# Mutating a helical minibinder against antibiotic biosynthesis monooxygenase

The surface covered by the binder comprised one face of a helix, a neighbouring threonine-rich loop and a stretch near the C-terminus of antibiotic biosynthesis monooxygenase from Limosilactobacillus. All structures and effects on binding were computed, not measured, and may be mistaken.

Target sequence: MKIIDNSVVFNMYQMKVKDEFRSSFNEVGKRNMVTSSTIESGTLGMYNTMNDAGENLLFELYEDQKAYDKHVQSQQSKDFQRVVSEGATDVSRVELVPEFLGEQDVSLNTTTDNRLWVNVVRFTVKDGKQDQFKQILIPYLKKAMKAETEILVCYVSHVKNQPNKWMTFQVFQNDDTFKKYVNSDGFHQVLDELTPLFEERQLEQLDGQVLINQGHY

Starting 68-residue minibinder: DFEISEDDVRAIKNRKDFRKFFRKVKEKDEDLFDELIDAFIEAIDRNRGRNIIDIFIAFLRLFLRRRR

Backbone model:
């Protein structure tokens, strides 16, 4: 298991892709993600997912601002940006402030049909409870990932300039790994400890379409 | 015309070497780079993300033998 430094750039994009651009978005997007993950040492992870409403949620990690700037200037990124500008609506970008970025050592390289379970958990943390919240959540996630190698990714962050809006992005090997995780006594105990610290919690399952990160070699 | 050597492929032992290989190809021959990225995407799709670098290295060695 490896933990990525919290000084990295972490972005979430959300958008609606027009039906006639779906094939181009998928093809150019996959090419952007594979090319960038292959040749850019500062591009640490790229995840393209889809929610139940048919919207794409893209999660991206870059080593630093310079790595992000280099990526957005690349030809494969420019090609994808053009497809998004022509073929997507309601495009939003959310800057995420990392709190914990855990990955298993073996890299994730999924570009087609898979059985991975992907989710985002959104929290509205109570004012003044953020430190207590993370001091309970982060050690638990670290322990869970060490004990279960099928918990592939756990990223904890809060929304930039919104210190009470927290997000956990998770990838599990399959549905059974996820079910074991949420049904465990450890999970229930941690959730009981966290419950007085947040006002809202919402889990959103995502369809993982392209999931790429740089594992440990 | 740039050509991939067997020594270039033998030097690939990890992800850092794999990155260096693709960067070299991109710098020397962008059309070949595009072809190899397309082949790599196909290899990822067929392998479902397991042992993908090793599978693609085996592909490259076969590719080089056909060009001799």
């Amino acid at each position: 298991m490896k933990i990525i430094d919290n000084s990295v750039v972490f972005n979430m994009y959300q958008m609606k892709v027009k039906d006639e651009f779906r094939s181009s978005f998928n093809e150019v997007g996959k090419r952007n993600m594979v090319t960038s993950s292959t040749i850019e040492s500062g591009t640490l992870g790229m995840y393209n997912t889809m929610n139940d409403a048919g919207e794409n949620l893209l999660f991206e990690l870059y080593e630093d601002q310079k790595a992000y700037d280099k990526h957005v200037q690349s030809q494969q990124s420019k090609d994808f940006q053009r497809v998004v500008s022509e073929g997507a609506t309601d495009v939003s970008r959310v800057e995420l402030v990392p709190e914990f970025l855990g990955e298993q050592d073996v890299s994730l390289n999924t570009t087609t049909d898979n059985r991975l379970w992907v989710n985002v958990v959104r929290f509205t943390v109570k004012d003044g409870k953020q430190d207590q919240f993370k001091q309970i959540l982060i050690p638990y996630l670290k322990k869970a990932m060490k004990a279960e190698t099928e918990i592939l990714v756990c990223y904890v962050s809060h929304v930039k300039n919104q210190p009470n809006k927290w997000m956990t992005f998770q990838v599990f090997q399959n549905d059974d790994t996820f079910k074991k995780y949420v049904n465990s006594d450890g999970f229930h105990q941690v959730l009981d400890e966290l419950t007085p610290l947040f006002e809202e919690r919402q889990l959103e399952q995502l369809d993982g379409q392209v999931l790429i990160n740089q594992g440990h070699y | 015309d740039f050509e991939i050597s067997e020594d270039d492929v033998r030097a690939i032992k990890n992800r850092k070497d794999f990155r260096k290989f693709f960067r070299k190809v991109k710098e020397k021959d962008e059309d070949l780079f595009d072809e190899l990225i397309d082949a790599f995407i196909e290899a990822i799709d067929r392998n479902r993300g397991r042992n993908i670098i090793d599978i693609f290295i085996a592909f490259l060695r076969l590719f080089l033998r056909r060009r001799r």

Each variant was made from, and compared with, the best design so far, termed the incumbent. Residues belong to the binder unless assigned to the target.

## The target helix and its flanks

The variant F22Q/R23Y/I37T was predicted to impair binding severely and was discarded. In binder helix 2, Phe22 had rested against target Thr38 and Arg23 had hydrogen-bonded to the backbone of target Ile39, while Ile37 in helix 3 had met target Arg31. The variant could not be placed reliably, possibly because two nonpolar contact residues had become polar.

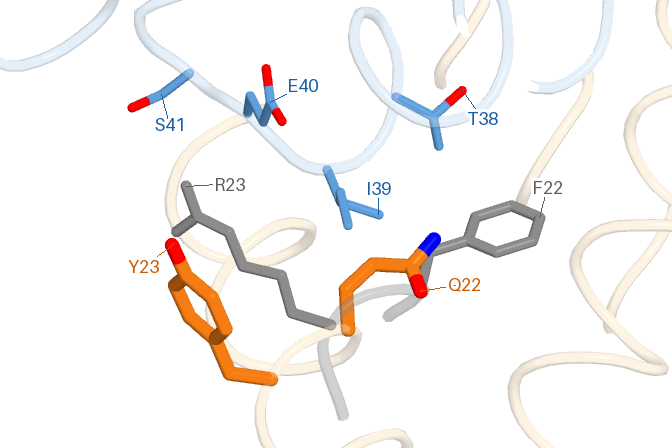
R23Y and F22Q near target Thr38 and Ile39, with old side chains in gray, new ones in orange and target residues in blue. These views use one predicted model apiece and draw its polar contacts as dashes; some don't hold up in repeat predictions, and the text doesn't count them.

With I44L the modelled interface improved, and this variant became the incumbent. Leucine touched the same target residues as isoleucine, Val34 and Thr111, but Arg48 now reached target Thr112, and new hydrogen bonds joined Arg15 to target Gln214 and the Asp45 backbone to target Thr111. Leucine branches farther from the backbone and favors helices, which may have seated helix 3 better.

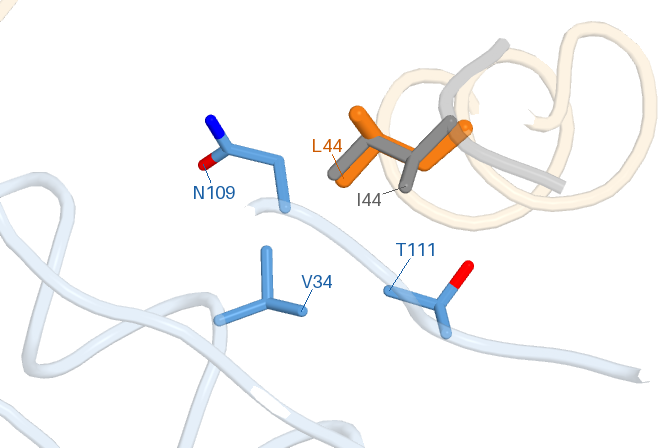
I44L beside target Val34, Asn109 and Thr111.

R15H/F33L/R48Y caused the modelled interface to deteriorate sharply and was rejected. Arg15 had hydrogen-bonded to target Ser107 and Gln214, Phe33 had covered target Thr35 and Ile39, and Arg48 had touched target Thr112. No dependable pose emerged. Histidine and leucine may have lacked the necessary reach, although the three effects could not be separated.

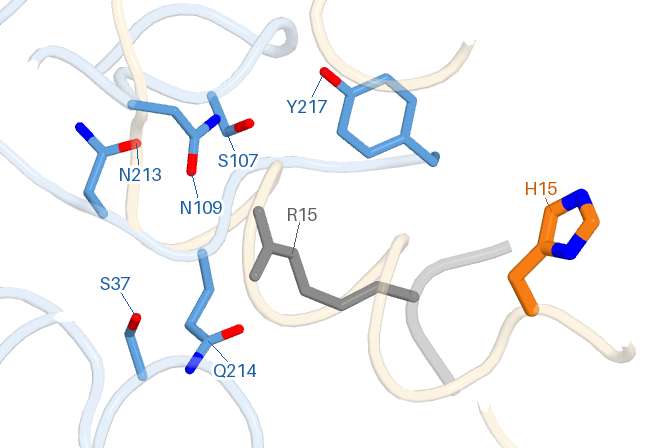
R15H, overlaid on the earlier design's pose, near target Ser107, Asn109 and Gln214.

S5T/F18M/N51D was predicted to improve binding, and all three mutations were retained. Loop positions 5 and 51 had no persistent target contact before or after. Met18 grazed target Thr38, whereas Phe18 had held no stable contact in the incumbent, and Arg19 lost its hydrogen bond to target Gln214. These changes did not explain the gain.

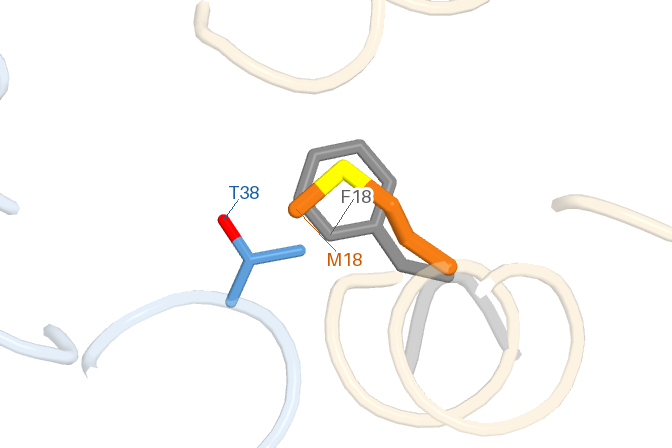
F18M next to target Thr38.

## The threonine-rich loop and nearby polar contacts

The modelled interface improved with M18I/K28E/R48D/L62A, which replaced the incumbent. Asp48 exchanged the arginine's contact with target Thr112 for a hydrogen bond to target Thr110, a natural pairing of carboxylate and threonine. Arg15 gained a hydrogen bond to the backbone of target Asn213 and contact with target Tyr217, while Lys26 loosened from target Ile39. Ile18 still only brushed target Thr38, and positions 28 and 62 stayed outside the interface. The new polar contacts may have helped, but no mutation was tested alone.

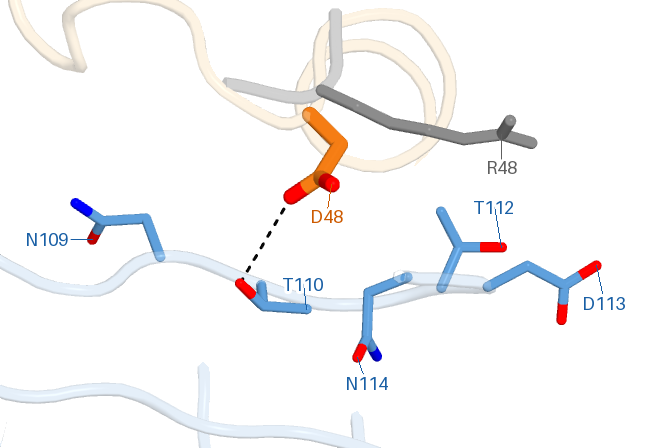
R48D beside target Asn109, Thr110 and Thr112.

For R23E/D38F/L44A, predicted binding was greatly impaired, so the incumbent stood. Glu23, unable to donate a hydrogen bond as arginine had, lost the backbone of target Ile39. Phe38 lay against target Arg31 without the former salt bridge, and Ala44 fell short of target Val34 and Thr111. Any of these losses could have contributed.

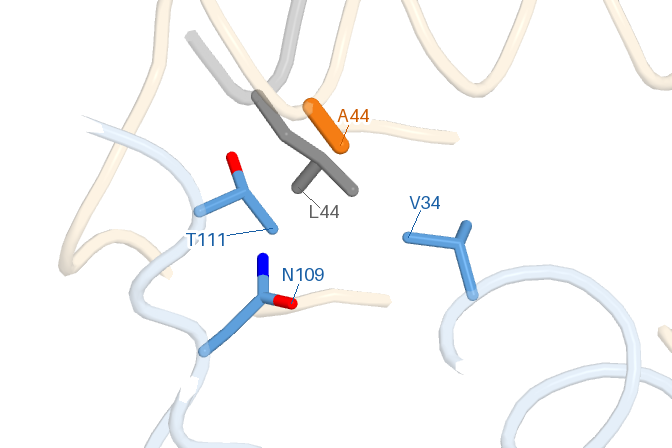
L44A opposite target Val34, Asn109 and Thr111.

R15M/R19E/K26V brought a large deterioration of the modelled interface and was dropped. Met15 touched target Thr38, Ser41 and Gln214 but forfeited the arginine's hydrogen bonds to target Ser107, Asn109, Asn213 and Gln214. Val26 lost a marginal contact with target Ile39. Glu19 stayed against that residue and added hydrogen bonds to target Ser41 and a salt bridge with target Lys70, apparently too little compensation.

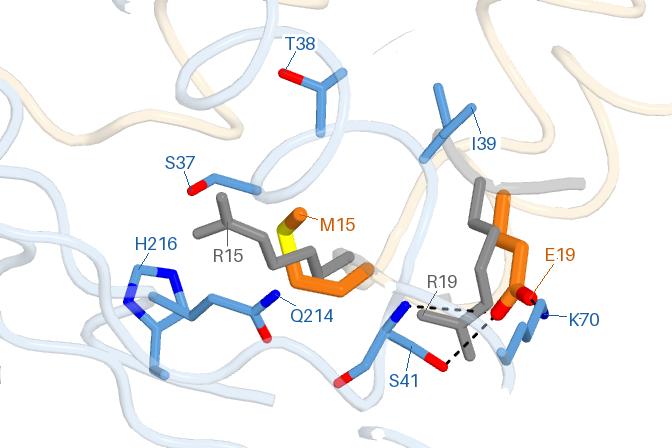
R15M and R19E near target Thr38, Ser41, Lys70 and Gln214, with the old binder overlaid on the new pose.

K26G/D38S/D45F was predicted to impair binding heavily and was not kept. Ser38 reduced the salt bridge with target Arg31 to a hydrogen bond. Phe45 remained against the target but gave up a salt bridge with target Lys30 and hydrogen bonds to target Thr111. Removing two acids opposite basic residues was a plausible cause, though Gly26, which made no contact, may also have destabilized helix 2.

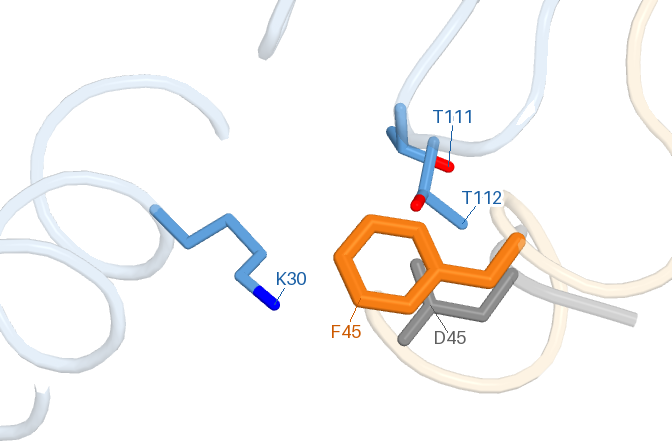
D45F among target Lys30, Thr111 and Thr112.

## Binder helix 2 and the end of the target helix

I18M/E30L/F56A improved the modelled interface and was carried forward. The restored Met18 skimmed target Thr38 as isoleucine had, and positions 30 and 56 made no lasting target contact in either form. Arg15 lost its contacts with target Asn213 and Tyr217, and Arg19 left target Thr38, so the contacts offered no explanation.

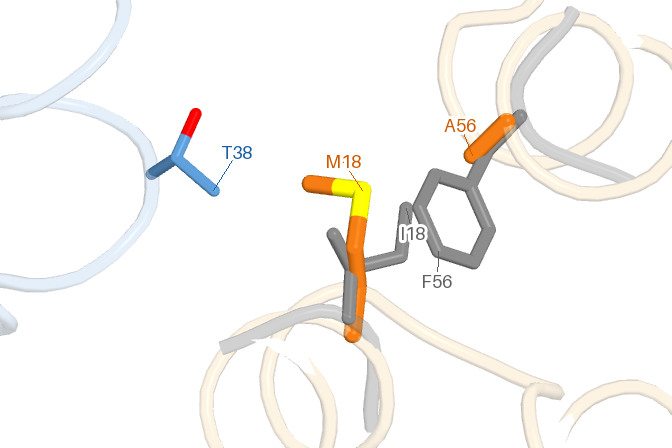
I18M and F56A, shown with target Thr38.

Under R19A/F40W/D51G the modelled interface deteriorated greatly, leaving the incumbent in place. Ala19 kept target Ile39 but lost target Ser41. Whereas Phe40 had rested on target Val34, Trp40 only grazed it and target Thr38; position 51 remained out of contact. The binder shifted and Arg15 lost its hydrogen bond to target Gln214, perhaps because the larger ring fitted poorly or the shorter residue 19 gave less support.

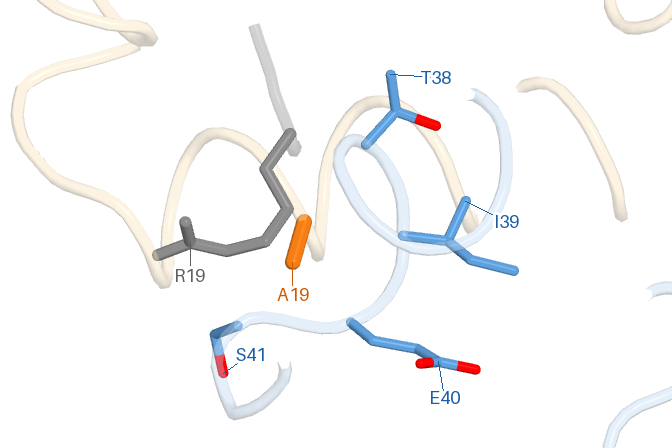
R19A near target Thr38, Ile39 and Ser41.

K20D left predicted binding essentially unchanged and was not adopted. Neither lysine nor aspartate engaged the target, which probably explained why a charge reversal was tolerated here.

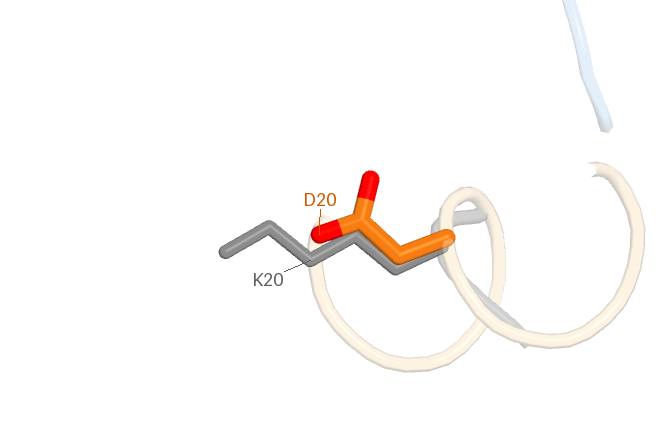
K20D, with no target residue near enough to draw.

The combination R19K/F40N/I41A severely impaired predicted binding and was set aside. Arg19 had lain against target Ile39 and Ser41, Phe40 against target Val34, and Ile41 across target Lys30, Arg31 and Val34. The variant found no convincing placement. Since lysine preserved the charge, the loss of nonpolar bulk at positions 40 and 41 seemed the likelier cause.

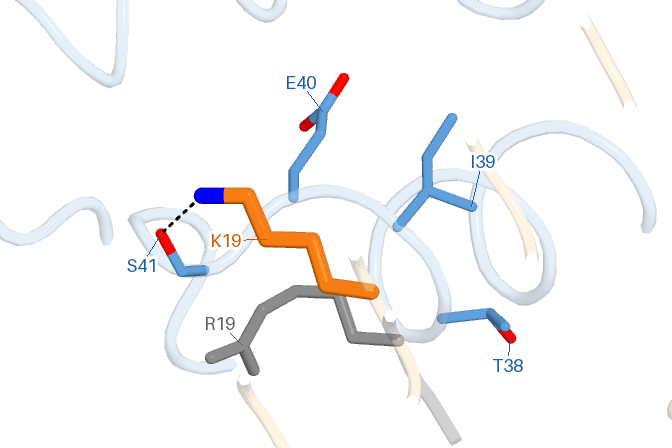
R19K beside target Thr38, Ile39 and Ser41.

## The nonpolar face of binder helix 3 and the periphery

With I37D/F40N/I41Q the modelled interface deteriorated drastically, and the incumbent was retained. Ile37, Phe40 and Ile41 had together covered target Lys30, Arg31 and Val34; with polar replacements, no reliable complex was obtained. Although aspartate might have paired with target Arg31, burying so polar a face would be expected to cost favorable interactions with water.

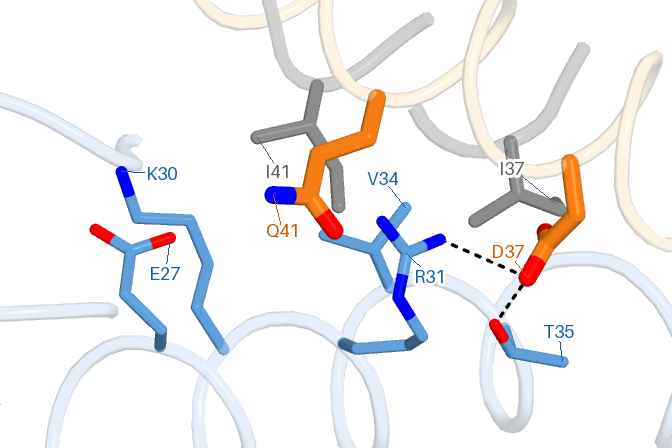
I41Q and I37D facing target Lys30, Arg31 and Val34.

F40W/I41Y/L44S was predicted to impair binding strongly and was rejected. Trp40 moved from target Val34 to hydrogen-bond with target Thr38, Tyr41 retained only target Lys30, and Ser44 traded contact with target Val34 and Thr111 for a hydrogen bond from its backbone to target Asn109. All three positions thus left the target's valine, a loss that the new hydrogen bonds seemingly could not offset.

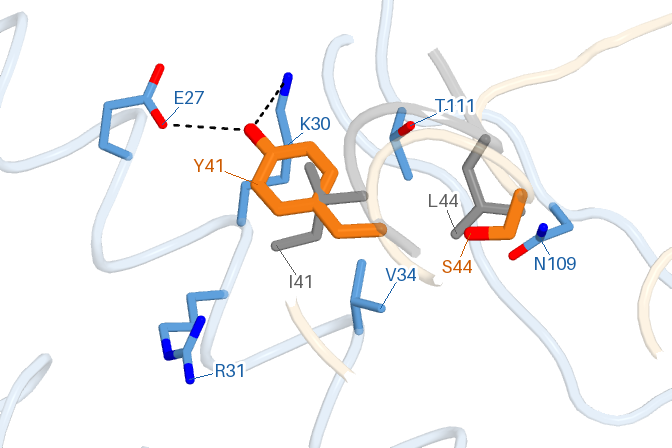
I41Y and L44S near target Lys30, Val34, Asn109 and Thr111.

F2Y made no appreciable difference to the modelled interface, and the incumbent remained. Neither ring at this loop position contacted the target consistently. Arg15 lost its hydrogen bond to target Ser107, suggesting that this bond alone was dispensable.

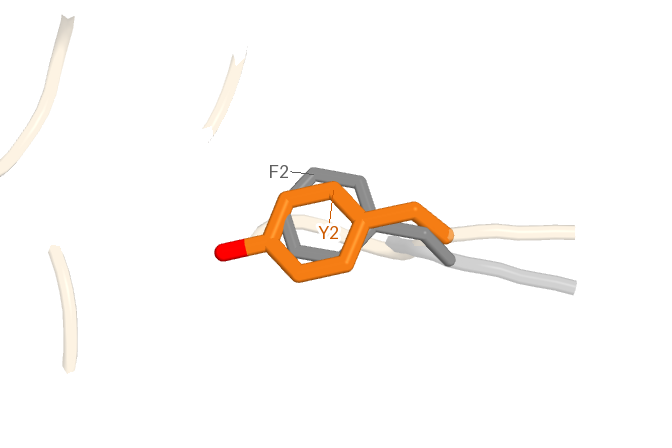
F2Y, with no target residue within drawing distance.

## The interface as a whole

The best design carried S5T/F18M/K28E/E30L/I44L/R48D/N51D/F56A/L62A. Its interface was modelled with confidence, and its predicted binding was far better than that of the starting design.

Final sequence: DFEITEDDVRAIKNRKDMRKFFRKVKEEDLDLFDELIDAFIEALDRNDGRDIIDIAIAFLRAFLRRRR

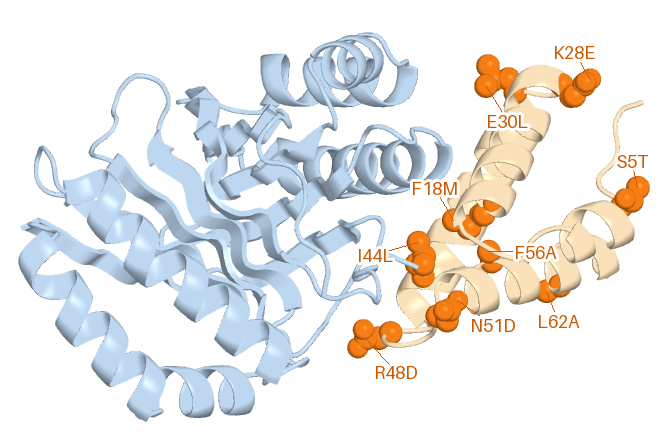
The final complex, with the target in pale blue, the binder in pale orange and side chains that differ from the start as orange spheres.

The predictions favored a nonpolar centre in which Ile37, Phe40, Ile41 and Leu44 covered target Val34 and its surroundings, with leucine preferred to isoleucine at position 44. Phe22 and Phe33 extended this cover over target Thr35, Thr38 and Ile39. Acids bordered the centre, Asp34 and Asp38 pairing with target Arg31, and Asp45 with target Lys30 and Thr111. Long arginines completed the site: Arg15 reached target Ser107 and Gln214, while Arg19 and Arg23 met the region around target Ile39.

The predictions disfavored variants that shrank the central side chains or made them polar, placed tryptophan at position 40, removed the acids at 38 and 45, or replaced those three arginines, even when new contacts appeared. Because these mutations came in combinations, the cautions apply more firmly to each patch than to any single residue.